Substitutions in an antibody Fv directed at a PH domain-containing protein

The starting design was an antibody Fv, with a heavy chain (HC) and a light chain (LC), modelled against helices and strands of a PH domain-containing protein.

Target sequence: MKEVKPKWILVELKRFDQIMLQISMYDPILGEYEIAGTIRVDESDMESRGAWQKAIEAMNQEHSQQTSSRR

Starting design: VH: QVQLKESGPGLVAPSQSLSITCTVSGLSISGEFWNWVRQPPGKGLEWLGMILPGDVTFYNSTLKSRLSISKDNSKSQIFLKMNSLQTIDDARYYCVRLDILRRWLDYWGQGTLVTVSA VL: QAVVTQESALTTSPGETVTLTCRSSTGAVTTSNGANWVQEKPDHLFTGLIGATSNRVPGVPARFSGSLIGDKAALTITGAQTEDEAIYFCALFYSNQWVFGGGTKLTVL

Computed backbone of the complex, before any changes:
């Protein structure tokens, strides 16, 4: 049984005093993640970083509920 | 066929609050990014804010203290509330979908006109 | 807050190629700003044309293209048509916010 991959991932990349939040979506046909967007935030902006992580988690919960309802 | 329709009060007295509802058909709203944008008469566009999945919100930093965006996924509705209106807030108010995959501001409603009058 | 600047007005003729530009007060426009182009026609009809700098919305004619030219985002209309007479807005993403330009009124004579 193959491991279930989340549809959306958020990767933080540190660049100097800024963080790049890289949002990627899994393409099941290609078997890899593709970048959907990049957001620049100050390293100290914990509220913004937390907000985007919460949004990504919610987007994955939406996807999981849709696939589960087909069972 | 996706349709967005804004519904608002039309006329608002100065210092009062504005409430506008965007009703969406043809698309589930829960997984999408929803924006509010306004256009004062004869002027350009001003972005007000957006609401994301998980009820995450971001606002125009110059207006943030007066704005609140929320949604009801079960009713397919997105809400804008704006406090302390003045005549500078006269505008047509639009809801707009952002497609995160393709990063388009693609679906626009017809907008609803709001006039602040003493 | 960032200021996004566009030409206030441009005039072209049917069949001509015209380029509209979108400049940021914060520096060079990059793909991370996710440049969008939106068309406004009478009466208050808004249509998205381009997102993510160059990604055309389905149904938008192929004569519309988006790119980065130098430090600016650009919308190019190759072979302008009379129905392209409209106001064109660009939007750039900064610090969790969209910032619209002032709009370019394109006249096609």
């Amino acid at each position: 049984m193959k491991e279930v991959k989340p549809k959306w991932i958020l990767v933080e990349l540190k660049r100097f005093d800024q963080i790049m939040l890289q949002i990627s979506m899994y393409d099941p046909i290609l078997g890899e993640y593709e970048i959907a967007g990049t957001i620049r935030v100050d390293e100290s902006d914990m509220e913004s970083r937390g907000a985007w992580q919460k949004a990504i988690e919610a987007m994955n919960q939406e996807h999981s509920q849709q696939t589960s309802s087909r069972r | 066929q996706v349709q967005l329709k804004e519904s608002g009060p039309g006329l608002v007295a100065p210092s009062q609050s504005l409430s506008i509802t965007c009703t969406v058909s043809g698309l589930s709203i829960s997984g999408e990014f929803w924006n509010w944008v306004r256009q004062p008469p004869g002027k350009g566009l001003e972005w007000l804010g957006m609401i994301l999945p998980g009820d995450v919100t971001f606002y125009n930093s110059t207006l943030k203290s007066r704005l609140s965006i929320s949604k009801d996924n079960s009713k397919s509705q997105i809400f804008l509330k704006m406090n302390s209106l003045q005549t500078i807030d006269d505008a047509r108010y639009y809801c707009v979908r952002l497609d995160i995959l393709r990063r388009w501001l693609d679906y626009w409603g017809q907008g609803t006109l709001v006039t602040v009058s003493a | 807050q960032a200021v996004v600047t566009q030409e206030s007005a441009l005039t072209t003729s049917p069949g001509e190629t015209v380029t509209l530009t979108c400049r940021s007060s914060t520096g060079a426009v990059t793909t991370s700003n996710g440049a969008n182009w939106v068309q406004e026609k009478p009466d208050h009809l808004f249509t998205g044309l381009i997102g993510a700098t160059s990604n055309r919305v389905p149904g938008v004619p192929a004569r519309f293209s988006g790119s980065l030219i130098g430090d600016k985002a650009a919308l190019t209309i190759t072979g302008a048509q009379t129905e392209d007479e409209a106001i064109y807005f660009c939007a750039l993403f900064y610090s969790n916010q969209w910032v619209f330009g002032g709009g370019t009124k394109l006249t096609v004579l």

Numbering is sequential along each chain, and residues without an HC or LC label belong to the target. All structures and binding effects described here were computed, not measured.

Target W52 lay among HC F33, HC L52, HC F58 and LC F93, and LC N96 hydrogen-bonded to both W52 and S48. Along the helical surface, HC V56 covered A51, K54 and A55, HC P53 met A58 and M59, and HC S30 hydrogen-bonded to E62. CDR-H3 reached the strands around W8, M25 and A36.

The first mutant, HC F33->D with HC L52->I, was predicted to be strongly deleterious. No reliable pose emerged. In the parent, HC F33 lay against W52 and M59, and HC L52 against W52 and A55. A carboxylate would plausibly be a poor replacement on that nonpolar surface, although the two substitutions could not be separated.

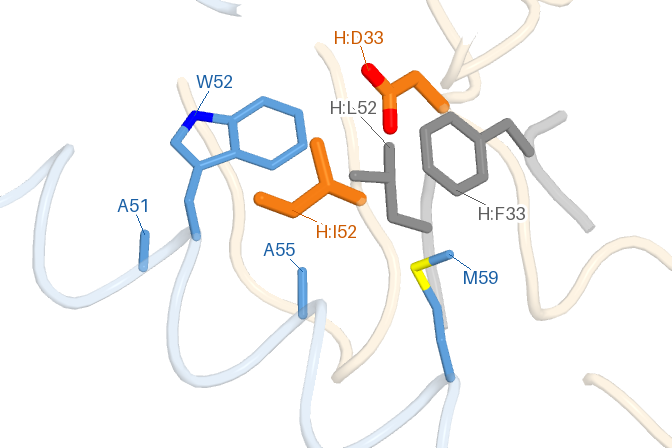
HC F33->D and HC L52->I beside target W52, A55 and M59, with old side chains gray, new ones orange and target residues blue. The close-ups each come from a single predicted structure, whose polar contacts are dashed; the text counts only contacts that most of the models share.

With LC F93->V and LC N96->L, predicted affinity decreased sharply. Again the complex could not be placed with confidence. Valine probably could not span I39 and W52 as the CDR-L3 ring had, and a leucine side chain cannot make asparagine's hydrogen bonds to S48 and W52.

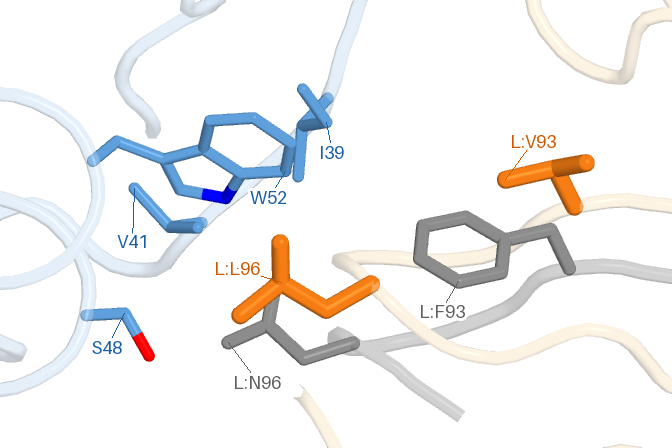
LC F93->V and LC N96->L near target I39, S48 and W52.

HC L52->I together with HC G54->D ranked far worse than the parent. This mutant also lacked a dependable pose. HC G54 had only grazed K54 and A58. Its CDR-H2 turn may have needed glycine's flexibility, or isoleucine's branch near the backbone may have fitted badly by W52.

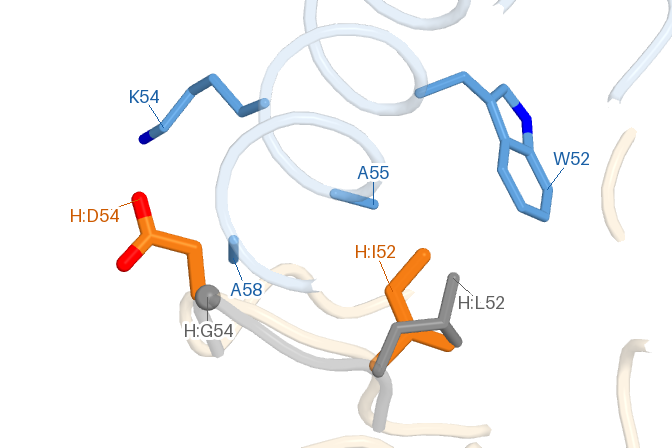
HC L52->I and HC G54->D near target W52, K54, A55 and A58.

In CDR-H3, HC I100->F and HC R103->K were predicted to improve binding, and the mutant became the parent. Phenylalanine kept isoleucine's contacts with W8 and M59 and also reached I23. Lysine preserved the hydrogen bond to the A36 backbone but gave up arginine's contact with G37. Better filling of a hydrophobic hollow was a likely explanation, though neither substitution was tested alone.

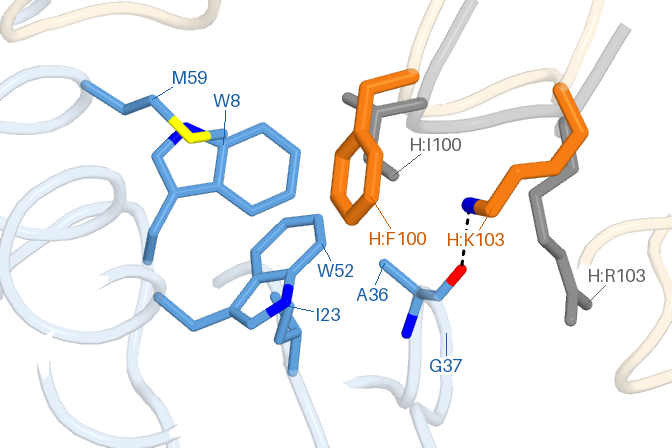
HC I100->F and HC R103->K with target W8, I23, A36, G37 and M59.

Predicted affinity decreased greatly for HC L52->I with HC F100->A. Isoleucine still met W52 and A55, but alanine lost I23 and hardly reached W8 or M59. The HC K103 hydrogen bond disappeared too, while HC M50 gained contact with W52. The emptied hollow looked costly, although HC L52->I had now appeared in several poorly ranked mutants and could have contributed.

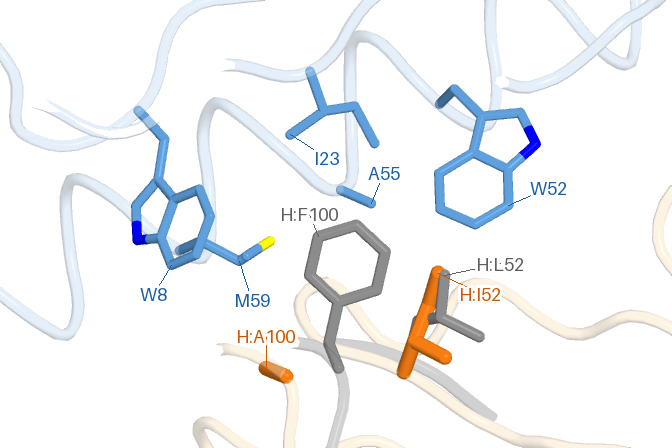
HC L52->I and HC F100->A with target W8, I23, W52, A55 and M59.

The CDR-L1 pair LC S32->D and LC G34->F was predicted to be beneficial and was carried forward. Serine had only brushed T38, whereas aspartate rested against it and formed a salt bridge with R40. Glycine had made no lasting contact, but phenylalanine covered G37 and I39, and HC F100 now met W52 as well. The pair appeared to add both a matching charge and nonpolar cover to a little-used strand.

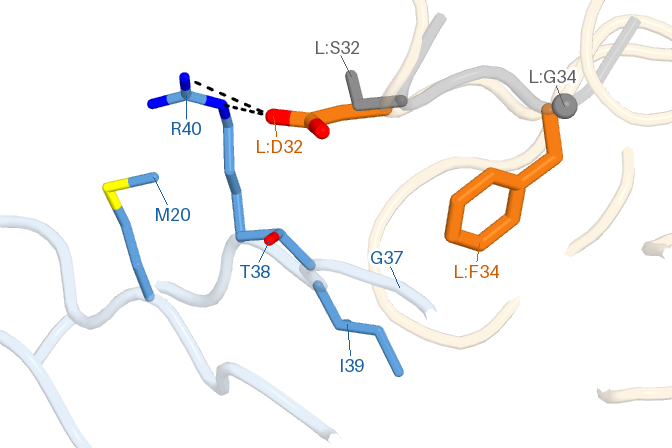
LC S32->D and LC G34->F along target G37, T38, I39 and R40.

HC L101->Y with LC D32->P was predicted to impair binding. Tyrosine kept leucine's contacts with W8 and M25 and added A36, but HC F100 lost M59. Proline stayed at the margin of T38 and R40, without a salt bridge. Losing that charge pair may have outweighed the added contact, or the larger ring may have disturbed its neighbour.

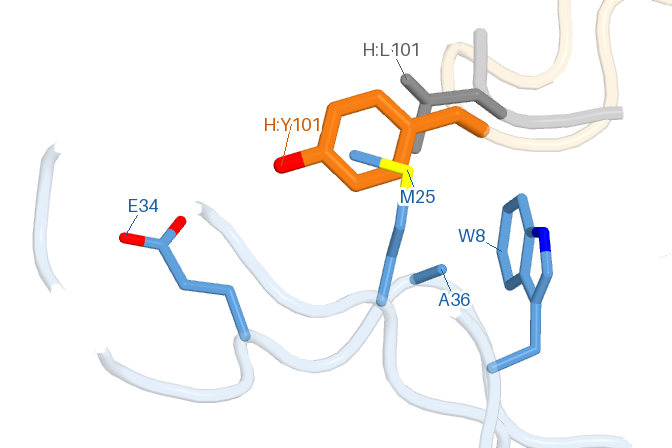
HC L101->Y beside target W8, M25 and A36.

The mutant carrying HC G54->A and HC L101->T ranked worse. Alanine made firmer contact with K54, but HC P53 came away from A58. Threonine retained M25 and lost W8, suggesting that a short, partly polar side chain could not bridge them as leucine had.

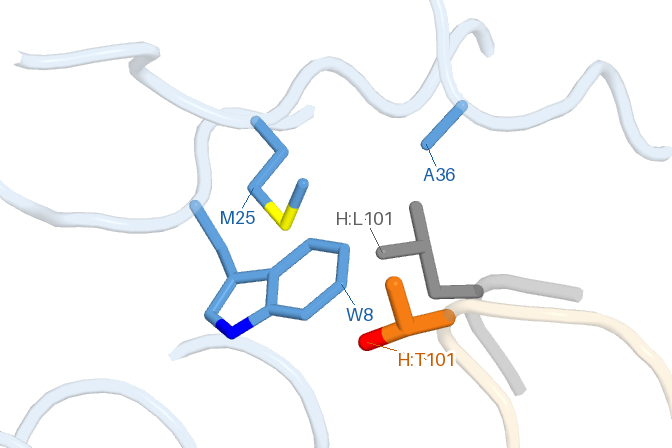
HC L101->T beside target W8 and M25.

HC F100->L and LC F93->T were predicted to be highly deleterious. Leucine held on to W8 but no longer met I23, W52 or M59, and threonine kept no persistent contact where phenylalanine had joined I39 and W52. Both rings had bridged strand and helix, a reach that the smaller side chains apparently lacked.

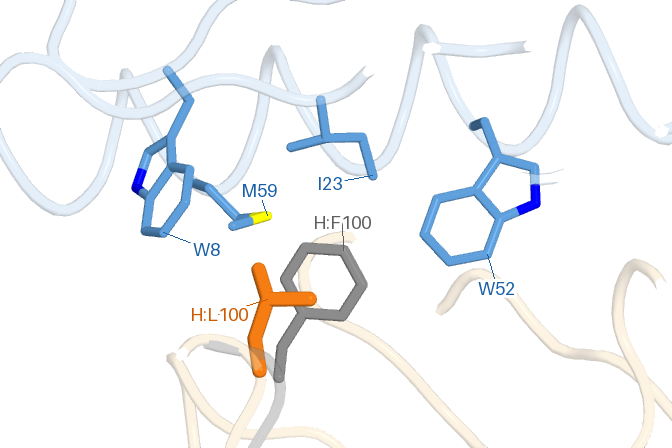
HC F100->L among target W8, I23, W52 and M59.

For HC F58->M with LC S95->L, the predicted effect was neutral, and the parent was kept. Methionine maintained contact with W52 but not A51. Leucine gave up serine's hydrogen bond to the R40 backbone and only skimmed R40 and V41. The contacts did not explain why these losses cost so little.

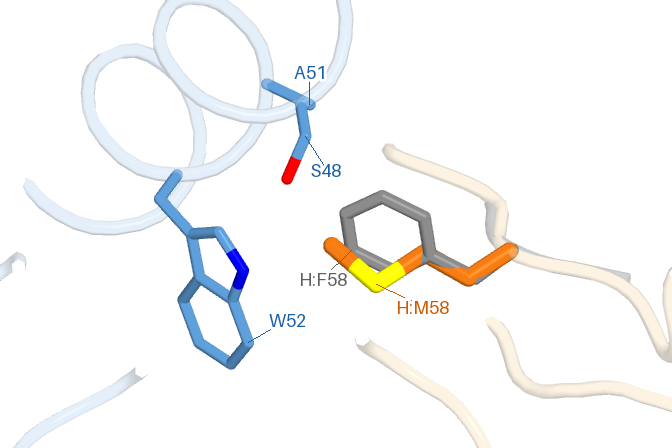
HC F58->M near target S48, A51 and W52.

Combining HC F58->L with LC N96->L was predicted to impair binding severely. HC L58 lost W52 and scarcely reached A51, while LC L96 touched S48 without the hydrogen bond that asparagine had made there. HC L52, HC P53 and HC V56 lost A55, A58 and A51, respectively, suggesting that CDR-H2 had loosened from the helix.

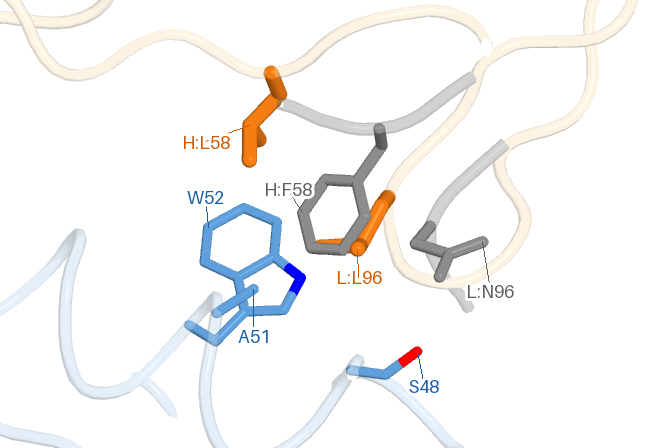
HC F58->L and LC N96->L near target S48, A51 and W52.

HC V56->I and HC F58->Y also ranked far worse. Isoleucine met the same residues as valine. Tyrosine touched S48 and A51 and hydrogen-bonded to the S48 backbone, but lost W52. Elsewhere, LC D32 packed against R40 and LC F34 left G37. The new hydrogen bond may have been a poor trade for contact with W52, which the tolerated methionine had preserved.

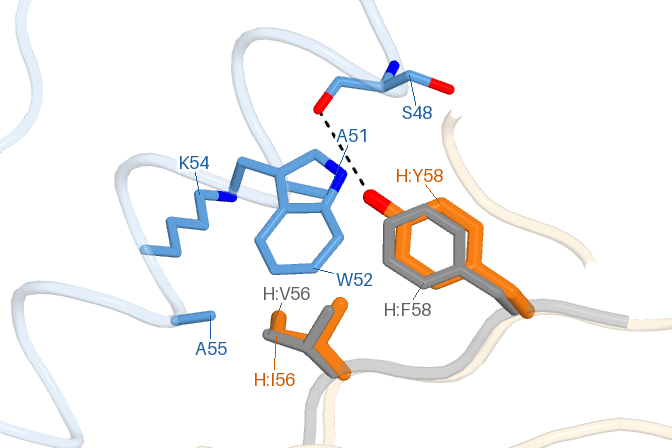
HC V56->I and HC F58->Y along target S48, A51, W52, K54 and A55.

Predicted affinity increased with LC S95->K and LC N96->S, making this mutant the parent. At LC 95, the hydrogen bond to the R40 backbone gave way to packing and a salt bridge with D42. At LC 96, serine hydrogen-bonded to W52, whereas the parent's asparagine had bonded to S48. The pair plausibly gained a complementary charge while keeping a small polar partner for the helix.

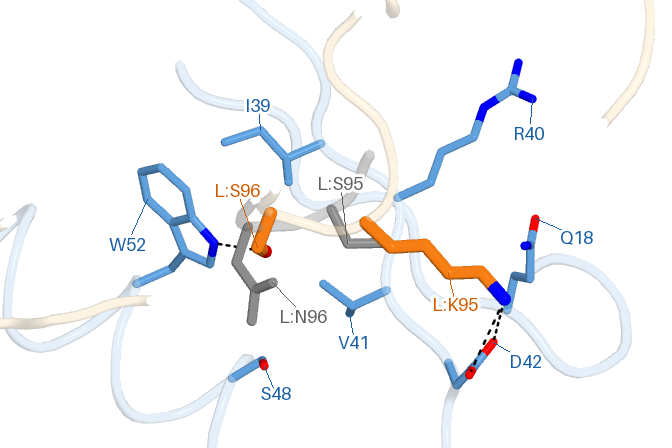
LC S95->K and LC N96->S with target R40, D42, S48 and W52.

HC P53->A with LC S96->F was predicted to be strongly deleterious. No trustworthy pose was obtained. Proline had rested on A58 and M59 and may have stiffened CDR-H2. Phenylalanine could not replace serine's hydrogen bond to W52 and may have crowded the site, consistent with the poor rankings of mutants bearing leucine there.

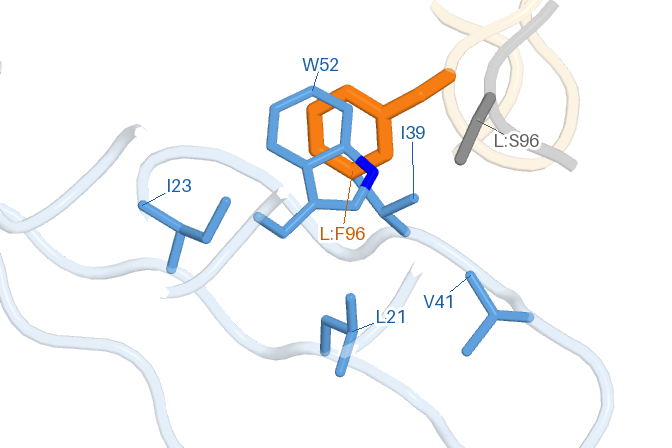
LC S96->F, with the mutant overlaid on the parent's pose, near target I39, V41 and W52.

With HC G31->R and HC L52->W, predicted affinity decreased steeply. Arginine lay against E62, which glycine had only grazed, and hydrogen-bonded to Q66. The new tryptophan kept contact with target W52 but exchanged A55 for A51. HC P53 lost A58, and HC F58 lost S48 and W52. The bulky ring may have displaced CDR-H2, at a cost that the new contacts at the rim could not offset.

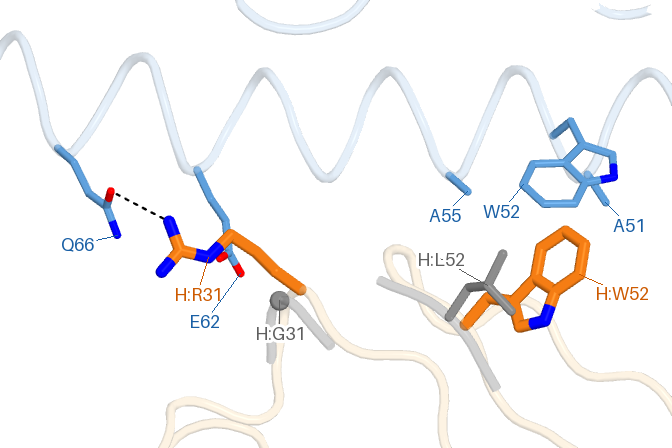
HC G31->R and HC L52->W near target A51, W52, A55, E62 and Q66.

The best design overall carried HC I100->F, HC R103->K, LC S32->D, LC G34->F, LC S95->K and LC N96->S. It ranked far better than the start, with a confidently predicted interface that also included a salt bridge from framework HC K64 to E47.

Final design: VH: QVQLKESGPGLVAPSQSLSITCTVSGLSISGEFWNWVRQPPGKGLEWLGMILPGDVTFYNSTLKSRLSISKDNSKSQIFLKMNSLQTIDDARYYCVRLDFLRKWLDYWGQGTLVTVSA VL: QAVVTQESALTTSPGETVTLTCRSSTGAVTTDNFANWVQEKPDHLFTGLIGATSNRVPGVPARFSGSLIGDKAALTITGAQTEDEAIYFCALFYKSQWVFGGGTKLTVL

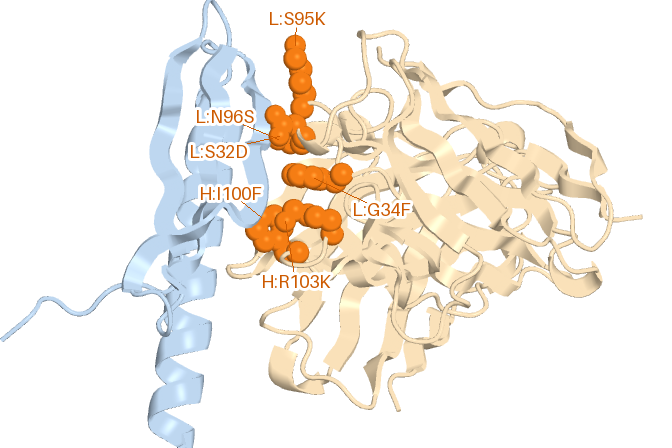
The whole final complex, with the target pale blue, the binder pale orange and side chains that differ from the start as orange spheres.

For this target, the predictions favored a nonpolar enclosure around W52 and M59, with phenylalanines at HC 33, HC 100 and LC 93, leucine at HC 52, and phenylalanine or possibly methionine at HC 58. They favored HC P53, HC G54 and HC V56 along the helix, HC L101 across W8 and M25, and a hydrogen-bond donor at HC 103 for the A36 backbone. On the strand, they favored a ring at LC 34 over G37 and I39, an acid at LC 32 facing R40 and a base at LC 95 facing D42, with a small polar side chain at LC 96 beside W52. Because substitutions came in pairs, these individual preferences remain inferences. The modelled results argued against shrinking the central rings, putting a large hydrophobic group at LC 96, or trading away packing around W52 for new hydrogen bonds nearby.